Mutating a minibinder against ubiquitin-conjugating enzyme E2 2

The surface that the binder covered on ubiquitin-conjugating enzyme E2 2 ran from a helix near the N-terminus, across the exposed face of a β-sheet and its loops, to the C-terminal helix and tail. The 66-residue minibinder met it mainly with its second and third helices. All structures and binding outcomes described here were computed, and nothing was measured.

Target sequence: MSSVAQKRLFHEYKNLSTNPPEGITAGPVSEDDMFHWEALIQGPEGTPYEGGVFAAELKFPKDYPLSPPTMKFVGGGVWHPNVYPNGTVCISILHPPGDDPNHYEHASERWSPIQSVEKILISVMSMLAEPNDESPANVEAAKMWRERRSEYERKVRDEVRKGLGL

Starting binder sequence: EPSLEELEEMLESLLARINPSVAEMFRAQWRRAIRLSASGEVDEDFVRRFLERLISILEKIFERFR

Modelled complex:
């Protein structure tokens, strides 16, 4: 039996597979579970993430698309102000409309049912290129990014190279 | 123009040079594309282009770090 969520996710998967944004590939880990996806995200050019490939998991709620998925970088190695140390991604598109304790400012749109996995992944690439240090998920990374940019970039590059085994 | 089989061999040759856990992530993406083709969800041209994209990503990695 297919739910509304499963049908929506299958359509998004087909669309994303046939028209992938540059630097992004994603889909369910198993066709038996449309609520658990993995993605590969290339680091944006012109950033210290350039040359990296980052694995992430997305876990979808049963009421998708009314509620957003959660997203977590796996395998370690993403040093970034908007990524918790455990890999969880913290950006406005992943926040439900009724949960506003931190008041993400006017720069980014919150989750709504018209958003998509594709838009989430594009937003994550934008996050890598342009950190938001106003409400950081990783305070240490945000402080380093703000105050010691060269050290931040070296740490990011070191993590990228180590993750590739190069 | 290389055959699909030749492209698959090239992909595996490149994957042998990187961290095995990262290589497995690429293989998972490739296996997914194959399943879509087997079920008729995408055609053979899509599968070839997807494989070429994975190879291109790996070639850019090696260019960047060597």
């Amino acid at each position: 039996m297919s739910s509304v969520a499963q049908k929506r996710l299958f359509h998004e998967y087909k669309n994303l597979s046939t028209n992938p944004p540059e630097g992004i590939t994603a889909g369910p880990v198993s066709e038996d579970d449309m609520f658990h996806w993995e993605a590969l995200i290339q680091g944006p050019e012109g950033t210290p993430y350039e040359g990296g490939v980052f694995a992430a998991e997305l876990k979808f709620p049963k009421d998708y698309p009314l509620s957003p998925p959660t997203m977590k970088f796996v395998g370690g190695g993403v040093w970034h102000p908007n990524v918790y140390p455990n890999g969880t991604v913290c950006i406005s598109i992943l926040h439900p409309p009724g949960d506003d304790p931190n008041h993400y400012e006017h720069a980014s749109e919150r989750w709504s049912p018209i958003q998509s996995v594709e838009k989430i992944l594009i937003s994550v690439m934008s996050m890598l290129a342009e950190p938001n240090d106003e409400s950081p998920a990783n305070v240490e990374a945000a402080k380093m990014w703000r105050e010691r940019r060269s050290e931040y970039e070296r740490k990011v590059r070191d993590e990228v190279r180590k993750g590739l085994g190069l | 123009e290389p055959s699909l089989e030749e492209l698959e061999e090239m992909l595996e040759s490149l994957l042998a040079r990187i961290n095995p856990s990262v290589a497995e992530m690429f293989r998972a993406q490739w296996r997914r594309a194959i399943r879509l083709s087997a079920s008729g969800e995408v055609d053979e041209d899509f599968v070839r282009r997807f494989l070429e994209r994975l190879i291109s990503i790996l070639e850019k990695i090696f260019e960047r770090f060597r």

Each variant was built on the current lead, initially the starting binder, and compared with it. Mutations were always in the binder, and residues of the enzyme are marked as the target's.

1. Predicted affinity following M25->V turned out higher. From helix 2, the methionine had touched only target A55, whereas valine kept that contact and also met target E38 and L40. Elsewhere, binder I57 picked up target V53, and binder R32 stopped packing against target P28. A short, branched side chain probably let the helix sit more snugly on the sheet. This variant became the current lead.

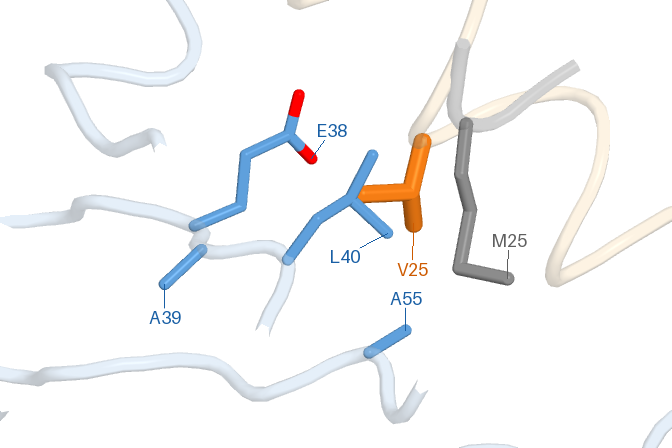
M25->V beside target E38, L40 and A55, with the old side chain in gray, the new one in orange and the target's residues in blue. Only one of the repeated predictions is pictured each time, with dashes for its possible hydrogen bonds; a bond that most other predictions lack is treated as absent in the text.

2. R32->K/F50->M was evaluated next, and was predicted to bind more weakly than the current lead. In helix 2, R32 had hydrogen-bonded to the backbone of target G27 and P28 and formed a salt bridge with target E38. Lysine lost these interactions and simply lay against target Y13, P28 and E31. Methionine in helix 3 preserved the phenylalanine's contact with target T25. The lost polar network was a plausible cause, although the two mutations could not be separated here.

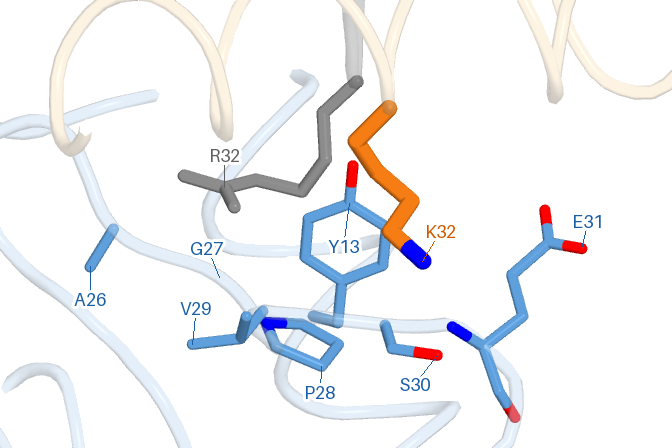
R32->K with target Y13, G27, P28 and E31.

3. Against the target, F46->A/R64->F made for a worse binder in the prediction. Both positions lay in helix 3. F46 had rested on target S17, which alanine no longer reached. Phenylalanine at 64 lay against target E50 and G51 and removed a positive charge from near target R157, but gave up the arginine's hydrogen bond to the E50 backbone. Binder I57 also slipped off target V53. Any relief of repulsion was apparently outweighed by the losses.

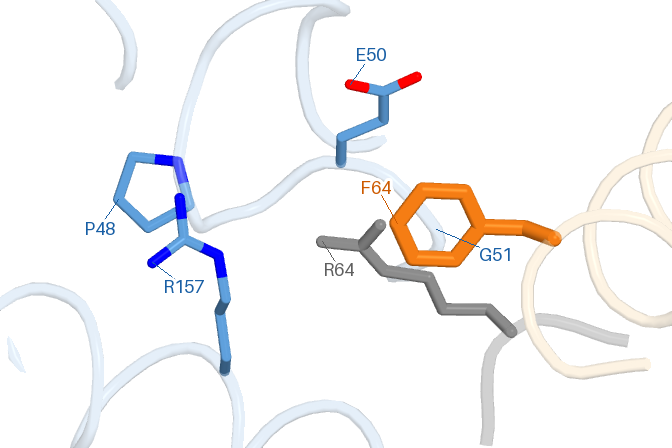
R64->F with target E50, G51 and R157.

4. Introducing N19->D/Q29->H lowered the predicted affinity. N19, in the loop before helix 2, had hydrogen-bonded to the backbone of target G163. Aspartate lost that bond but kept the packing and main-chain pairing with target L164. Histidine at 29 traded the glutamine's hydrogen bond to target T25 for broader contact, adding target A26 and E38 to T25 and L40. A negative charge near the target's backbone carbonyls may have been unfavorable, but neither mutation was tested alone.

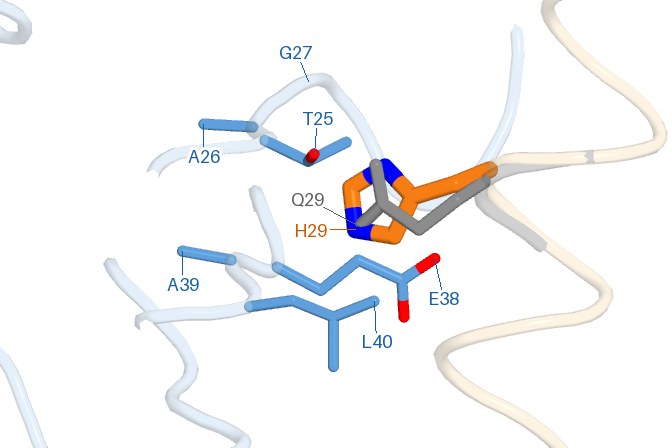
Q29->H with target T25, A26, E38 and L40.

5. With F26->Q/Q29->L, predicted affinity came out far lower. The complex could not be modelled reliably, so there were no new contacts to read. F26 had covered target L40 and V53, a hydrophobic patch on the sheet, and Q29 had hydrogen-bonded to target T25. The pair put a polar group over the greasy patch and a greasy one beside the threonine, and either mismatch could have hurt.

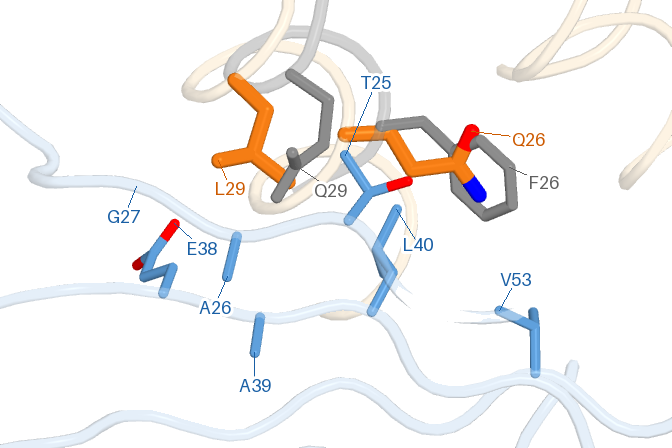
F26->Q/Q29->L with target T25, L40 and V53.

6. The A28->S/I57->V variant was predicted to bind about as strongly as the current lead. A28 in helix 2 had only grazed target E38, and serine formed a hydrogen bond with it. Valine in helix 3 kept the isoleucine's contacts with target Q42 and V53. An exposed hydrogen bond competes with water and often earns little, though a small gain and a small loss might also have cancelled. Neither mutation was kept.

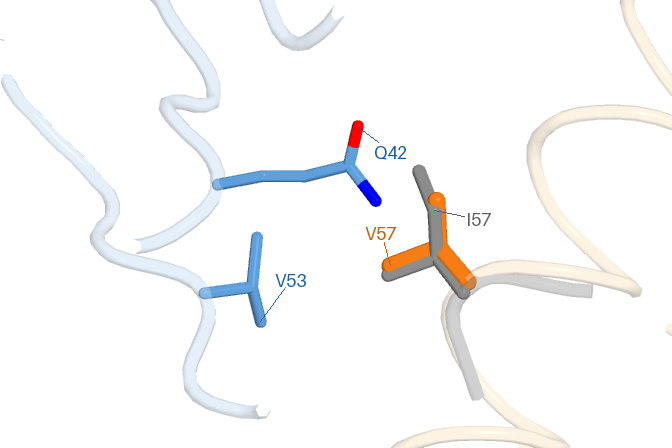
I57->V with target Q42 and V53.

7. V25->L gave a far worse binder in the prediction. Leucine still touched target L40 and A55 but lost target E38, and binder I57 came away from target V53. Those were modest changes for so large a drop. Since both leucine and methionine fared worse than valine, the likeliest reading was that this site had little room for a longer side chain.

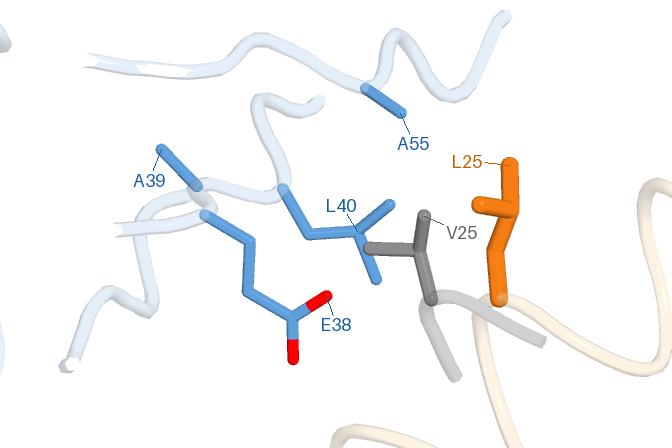
V25->L with target E38, L40 and A55.

8. Introducing I61->W sharply lowered the predicted affinity, and no dependable placement of the binder emerged. The isoleucine, late in helix 3, had fitted against target V53 and L164, where the sheet meets the C-terminal helix. A rigid indole was probably too bulky for that junction, even though it preserved the hydrophobic character.

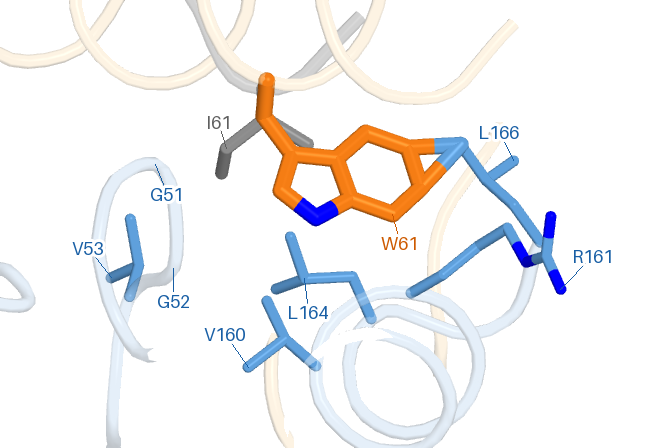
I61->W with target G51, V53 and L164.

9. Affinity following N19->S/F46->E was predicted to be far lower. Serine retained the main-chain hydrogen bond to target L164, but lost the asparagine's packing there and its bond to target G163. Glutamate at 46 made no lasting contact where the ring had lain on target S17. The binder thus lost contact at both ends of the surface. This was also the second replacement of F46 to accompany a decline, though each came with another mutation.

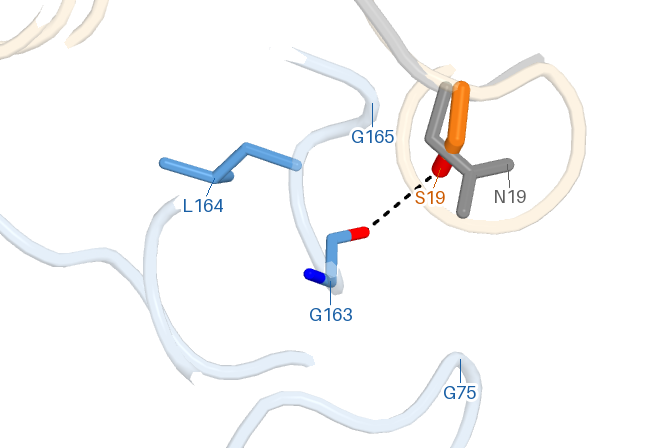
N19->S with target G163 and L164.

10. R32->K, evaluated on its own, was predicted to bind far more weakly than the current lead. This time lysine kept the salt bridge to target E38, the hydrogen bond to the P28 backbone and the packing against Y13 and G27. It also leaned on target P28, and lost only the bond to the G27 backbone. Arginine's flat guanidinium can hold several acceptors at once in a way that lysine may have failed to match. Still, the contacts explained neither the size of the drop nor why it exceeded that of variant 2.

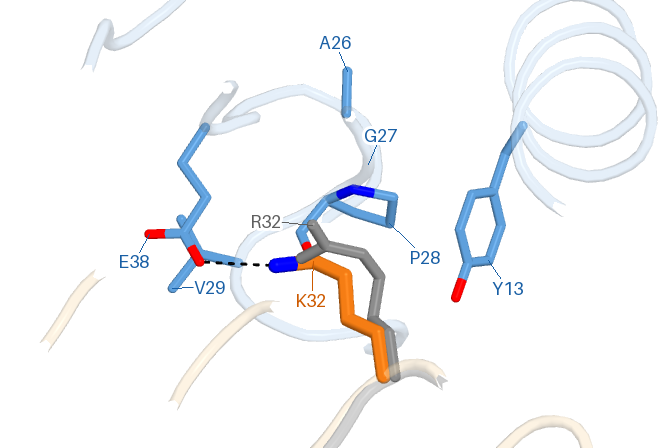
R32->K with target Y13, G27, P28 and E38.

11. Against the target, F26->L/R35->Q made for a much poorer predicted binder, with no trustworthy model of the complex. In the current lead, R35 of helix 2 had only brushed target P28, V29 and E31, while F26 sat directly on target L40 and V53. That made the loss of the ring the more likely cause, although removing a positive charge near target E31 could have contributed.

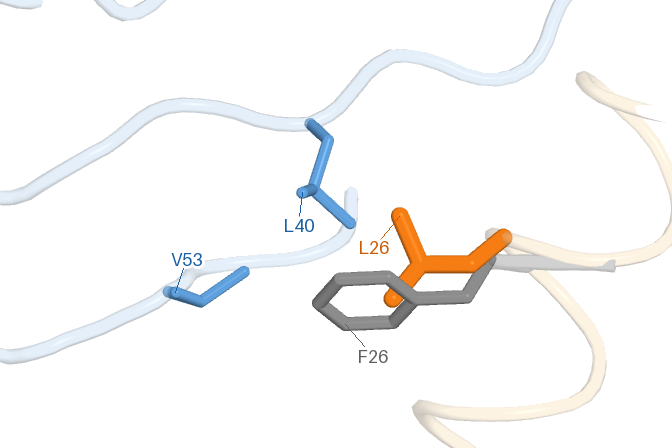
F26->L with target L40 and V53.

12. Introducing N19->Q/I61->S raised the predicted affinity. Glutamine kept the packing and main-chain bond with target L164 and gave up the bond to G163, which was evidently dispensable in this setting. Serine lost the isoleucine's contacts with target V53 and L164 but hydrogen-bonded to the backbone of target G51. Binder K60 also gained a salt bridge with target E45. A small residue at 61 may have let helix 3 settle against the target's loop, which would fit the tryptophan result, but the credit belonged to the pair. Both mutations passed into the current lead.

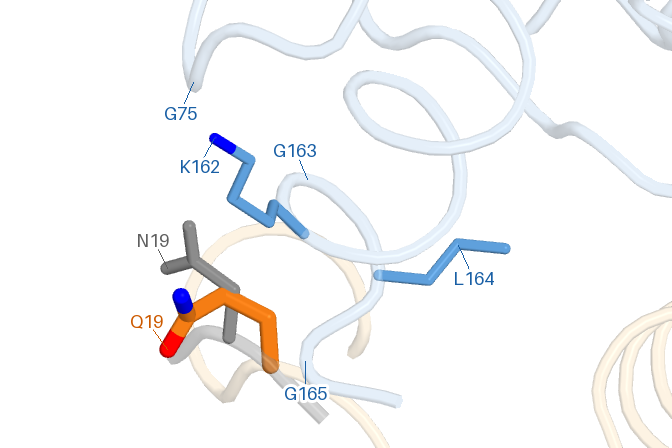
N19->Q with target G163 and L164.

13. Following F26->R/F62->R, predicted affinity fell steeply, and the binder's position became too uncertain to interpret. F26 had covered target L40 and V53, and F62 in helix 3 had lain against target L166 at the C-terminus. Each arginine brought a charge to a hydrophobic contact, where shedding water would probably be costly. The binder's own helical packing may have suffered as well.

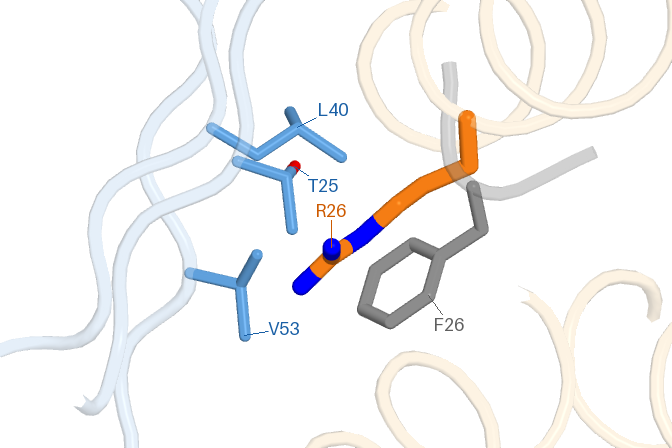
F26->R with target T25, L40 and V53.

14. I57->N/R64->D was predicted to bind far more weakly than the current lead. Asparagine hydrogen-bonded to target Q42 but abandoned V53. Aspartate only skimmed target E50 and G51, losing the arginine's bond to the E50 backbone and its contact with R157. The disturbance spread: binder Q29 gained a bond to the target E38 backbone, but R32 lost its salt bridge, Q19 its packing against target L164, and F46 its contact with target T18. Reduced hydrophobic cover and an acid placed near target E50 were both plausible causes.

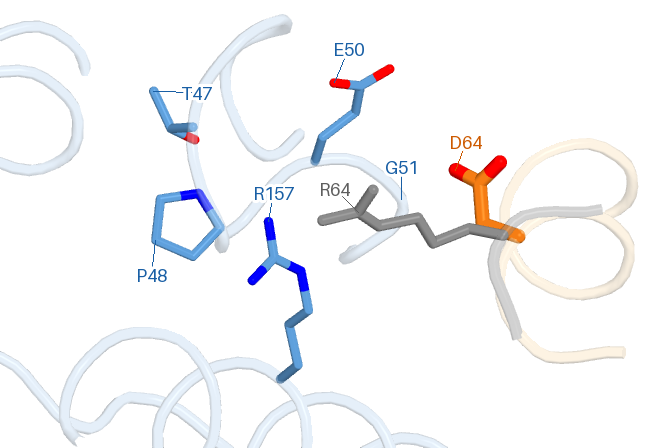
R64->D with target E50, G51 and R157.

15. R64->Q made for an essentially unchanged binder in the prediction. Glutamine stayed against target E50 and G51, without the backbone hydrogen bond or the close approach to target R157. Binder K60 meanwhile formed a salt bridge with target E50. The gains and losses seemed to balance, suggesting that position 64 needed neither its positive charge nor that hydrogen bond. The mutation was not carried forward.

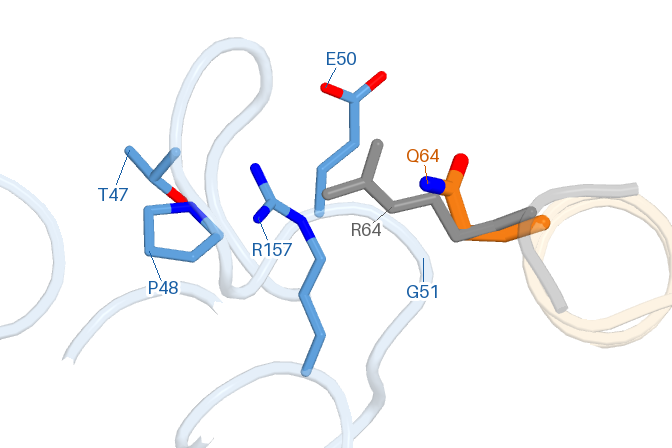
R64->Q with target E50, G51 and R157.

16. Introducing F26->L/R53->A greatly reduced the predicted affinity. Leucine reached target L40 but not V53. R53 in helix 3 had made only glancing contact with target P20, P21 and G23, and alanine made none that lasted. Binder Q29, F46 and I57 also lost contact with target L40, T18 and V53, respectively. Every variant lacking F26 had now fared much worse, which suggested that the ring was needed to span the patch, although it was never mutated alone.

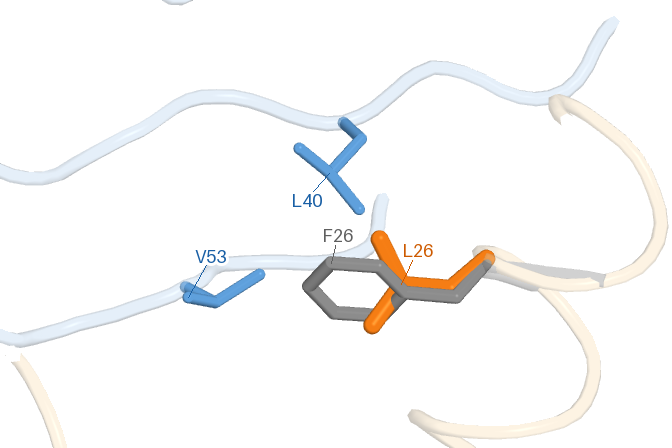
F26->L with target L40 and V53.

17. Predicted affinity following Q29->H/L54->Q/R64->H turned out higher. H29 again spread over target T25, A26, E38 and L40, and now hydrogen-bonded to the E38 backbone. L54 in helix 3 had made no stable contact, but glutamine there supplied a hydrogen bond to target T25, replacing the one Q29 had made. That compensation might explain why histidine fared differently than in variant 4. H64 kept the contacts with target E50 and G51, including the backbone bond, without placing a full charge near target R157. Binder R32 gained packing against target P28 and E38, while V25, F46 and F50 lost target A55, T18 and T25, respectively. The three mutations were adopted together, with their individual shares unresolved.

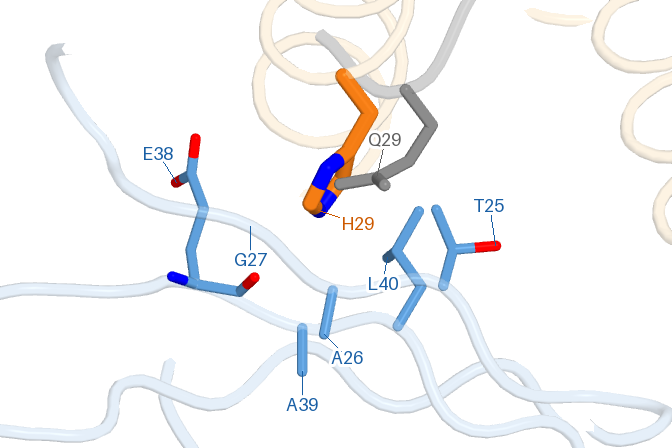
Q29->H with target T25, A26, E38 and L40.

18. V22->L/A28->R was evaluated and predicted to bind more strongly than the current lead. Both original residues, in helix 2, had scarcely reached the target. Leucine now rested against target L164, and arginine lay along target E38 and formed a salt bridge with it. Binder F65 gained contact with target L164 as I18 and Q19 stopped packing there, and binder V25 shifted from target E38 to A55. The longer side chains probably turned near misses into useful contacts, though either could have supplied most of the gain. Both were kept.

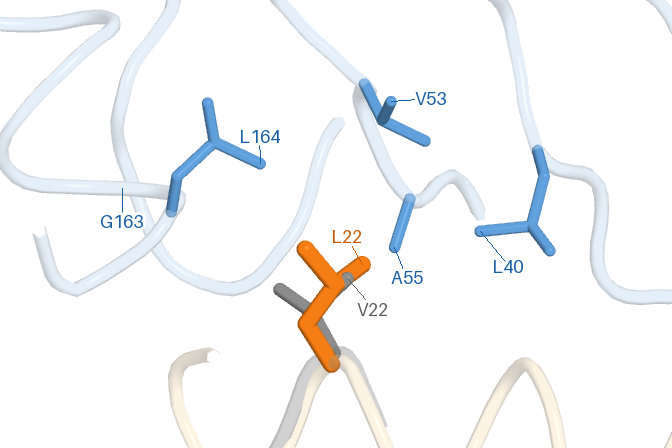
V22->L with target L40, G163 and L164.

This last variant was the best design overall. It carried N19->Q/V22->L/M25->V/A28->R/Q29->H/L54->Q/I61->S/R64->H, had a confidently modelled interface, and was predicted to bind far better than the starting binder.

Final binder sequence: EPSLEELEEMLESLLARIQPSLAEVFRRHWRRAIRLSASGEVDEDFVRRFLERQISILEKSFEHFR

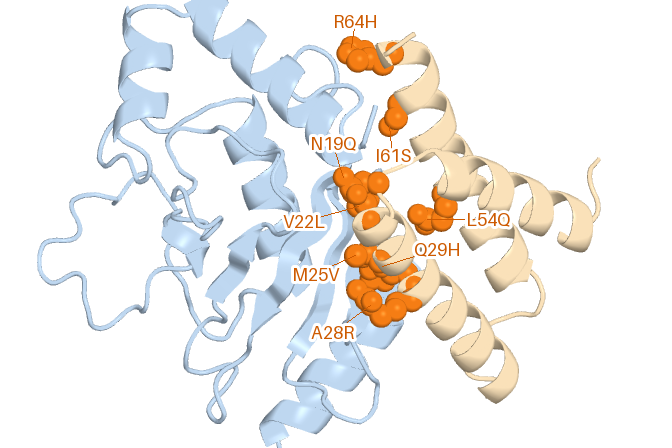
The final complex, with the target in pale blue, the binder in pale orange and the side chains that differ from the start as orange spheres.

For this target, the predictions favored a closely fitted hydrophobic center. On the binder, that meant an aromatic F26 over target L40 and V53, a compact V25 against target L40 and A55, and an aliphatic residue at 57 near target Q42. Binder L22, F62 and F65 covered the target's C-terminal end around L164 and L166, and F46 lay on target S17. Around this center, the predictions favored arginine specifically at binder position 32, engaging target E38 and the nearby backbone. In combination with other mutations, they also favored R28 toward target E38, H29 with Q54 around target T25, Q19 beside target L164, and a small S61 and a largely neutral H64 along the target's E50 and G51 loop.

The clearest things to avoid, each isolated by a single mutation, were leucine at binder position 25, lysine at 32 and tryptophan at 61. On the less direct evidence of paired mutations, the predictions also disfavored removing the rings at 26 and 46, putting charges on the hydrophobic contacts, and combining a polar residue at 57 with an acid at 64.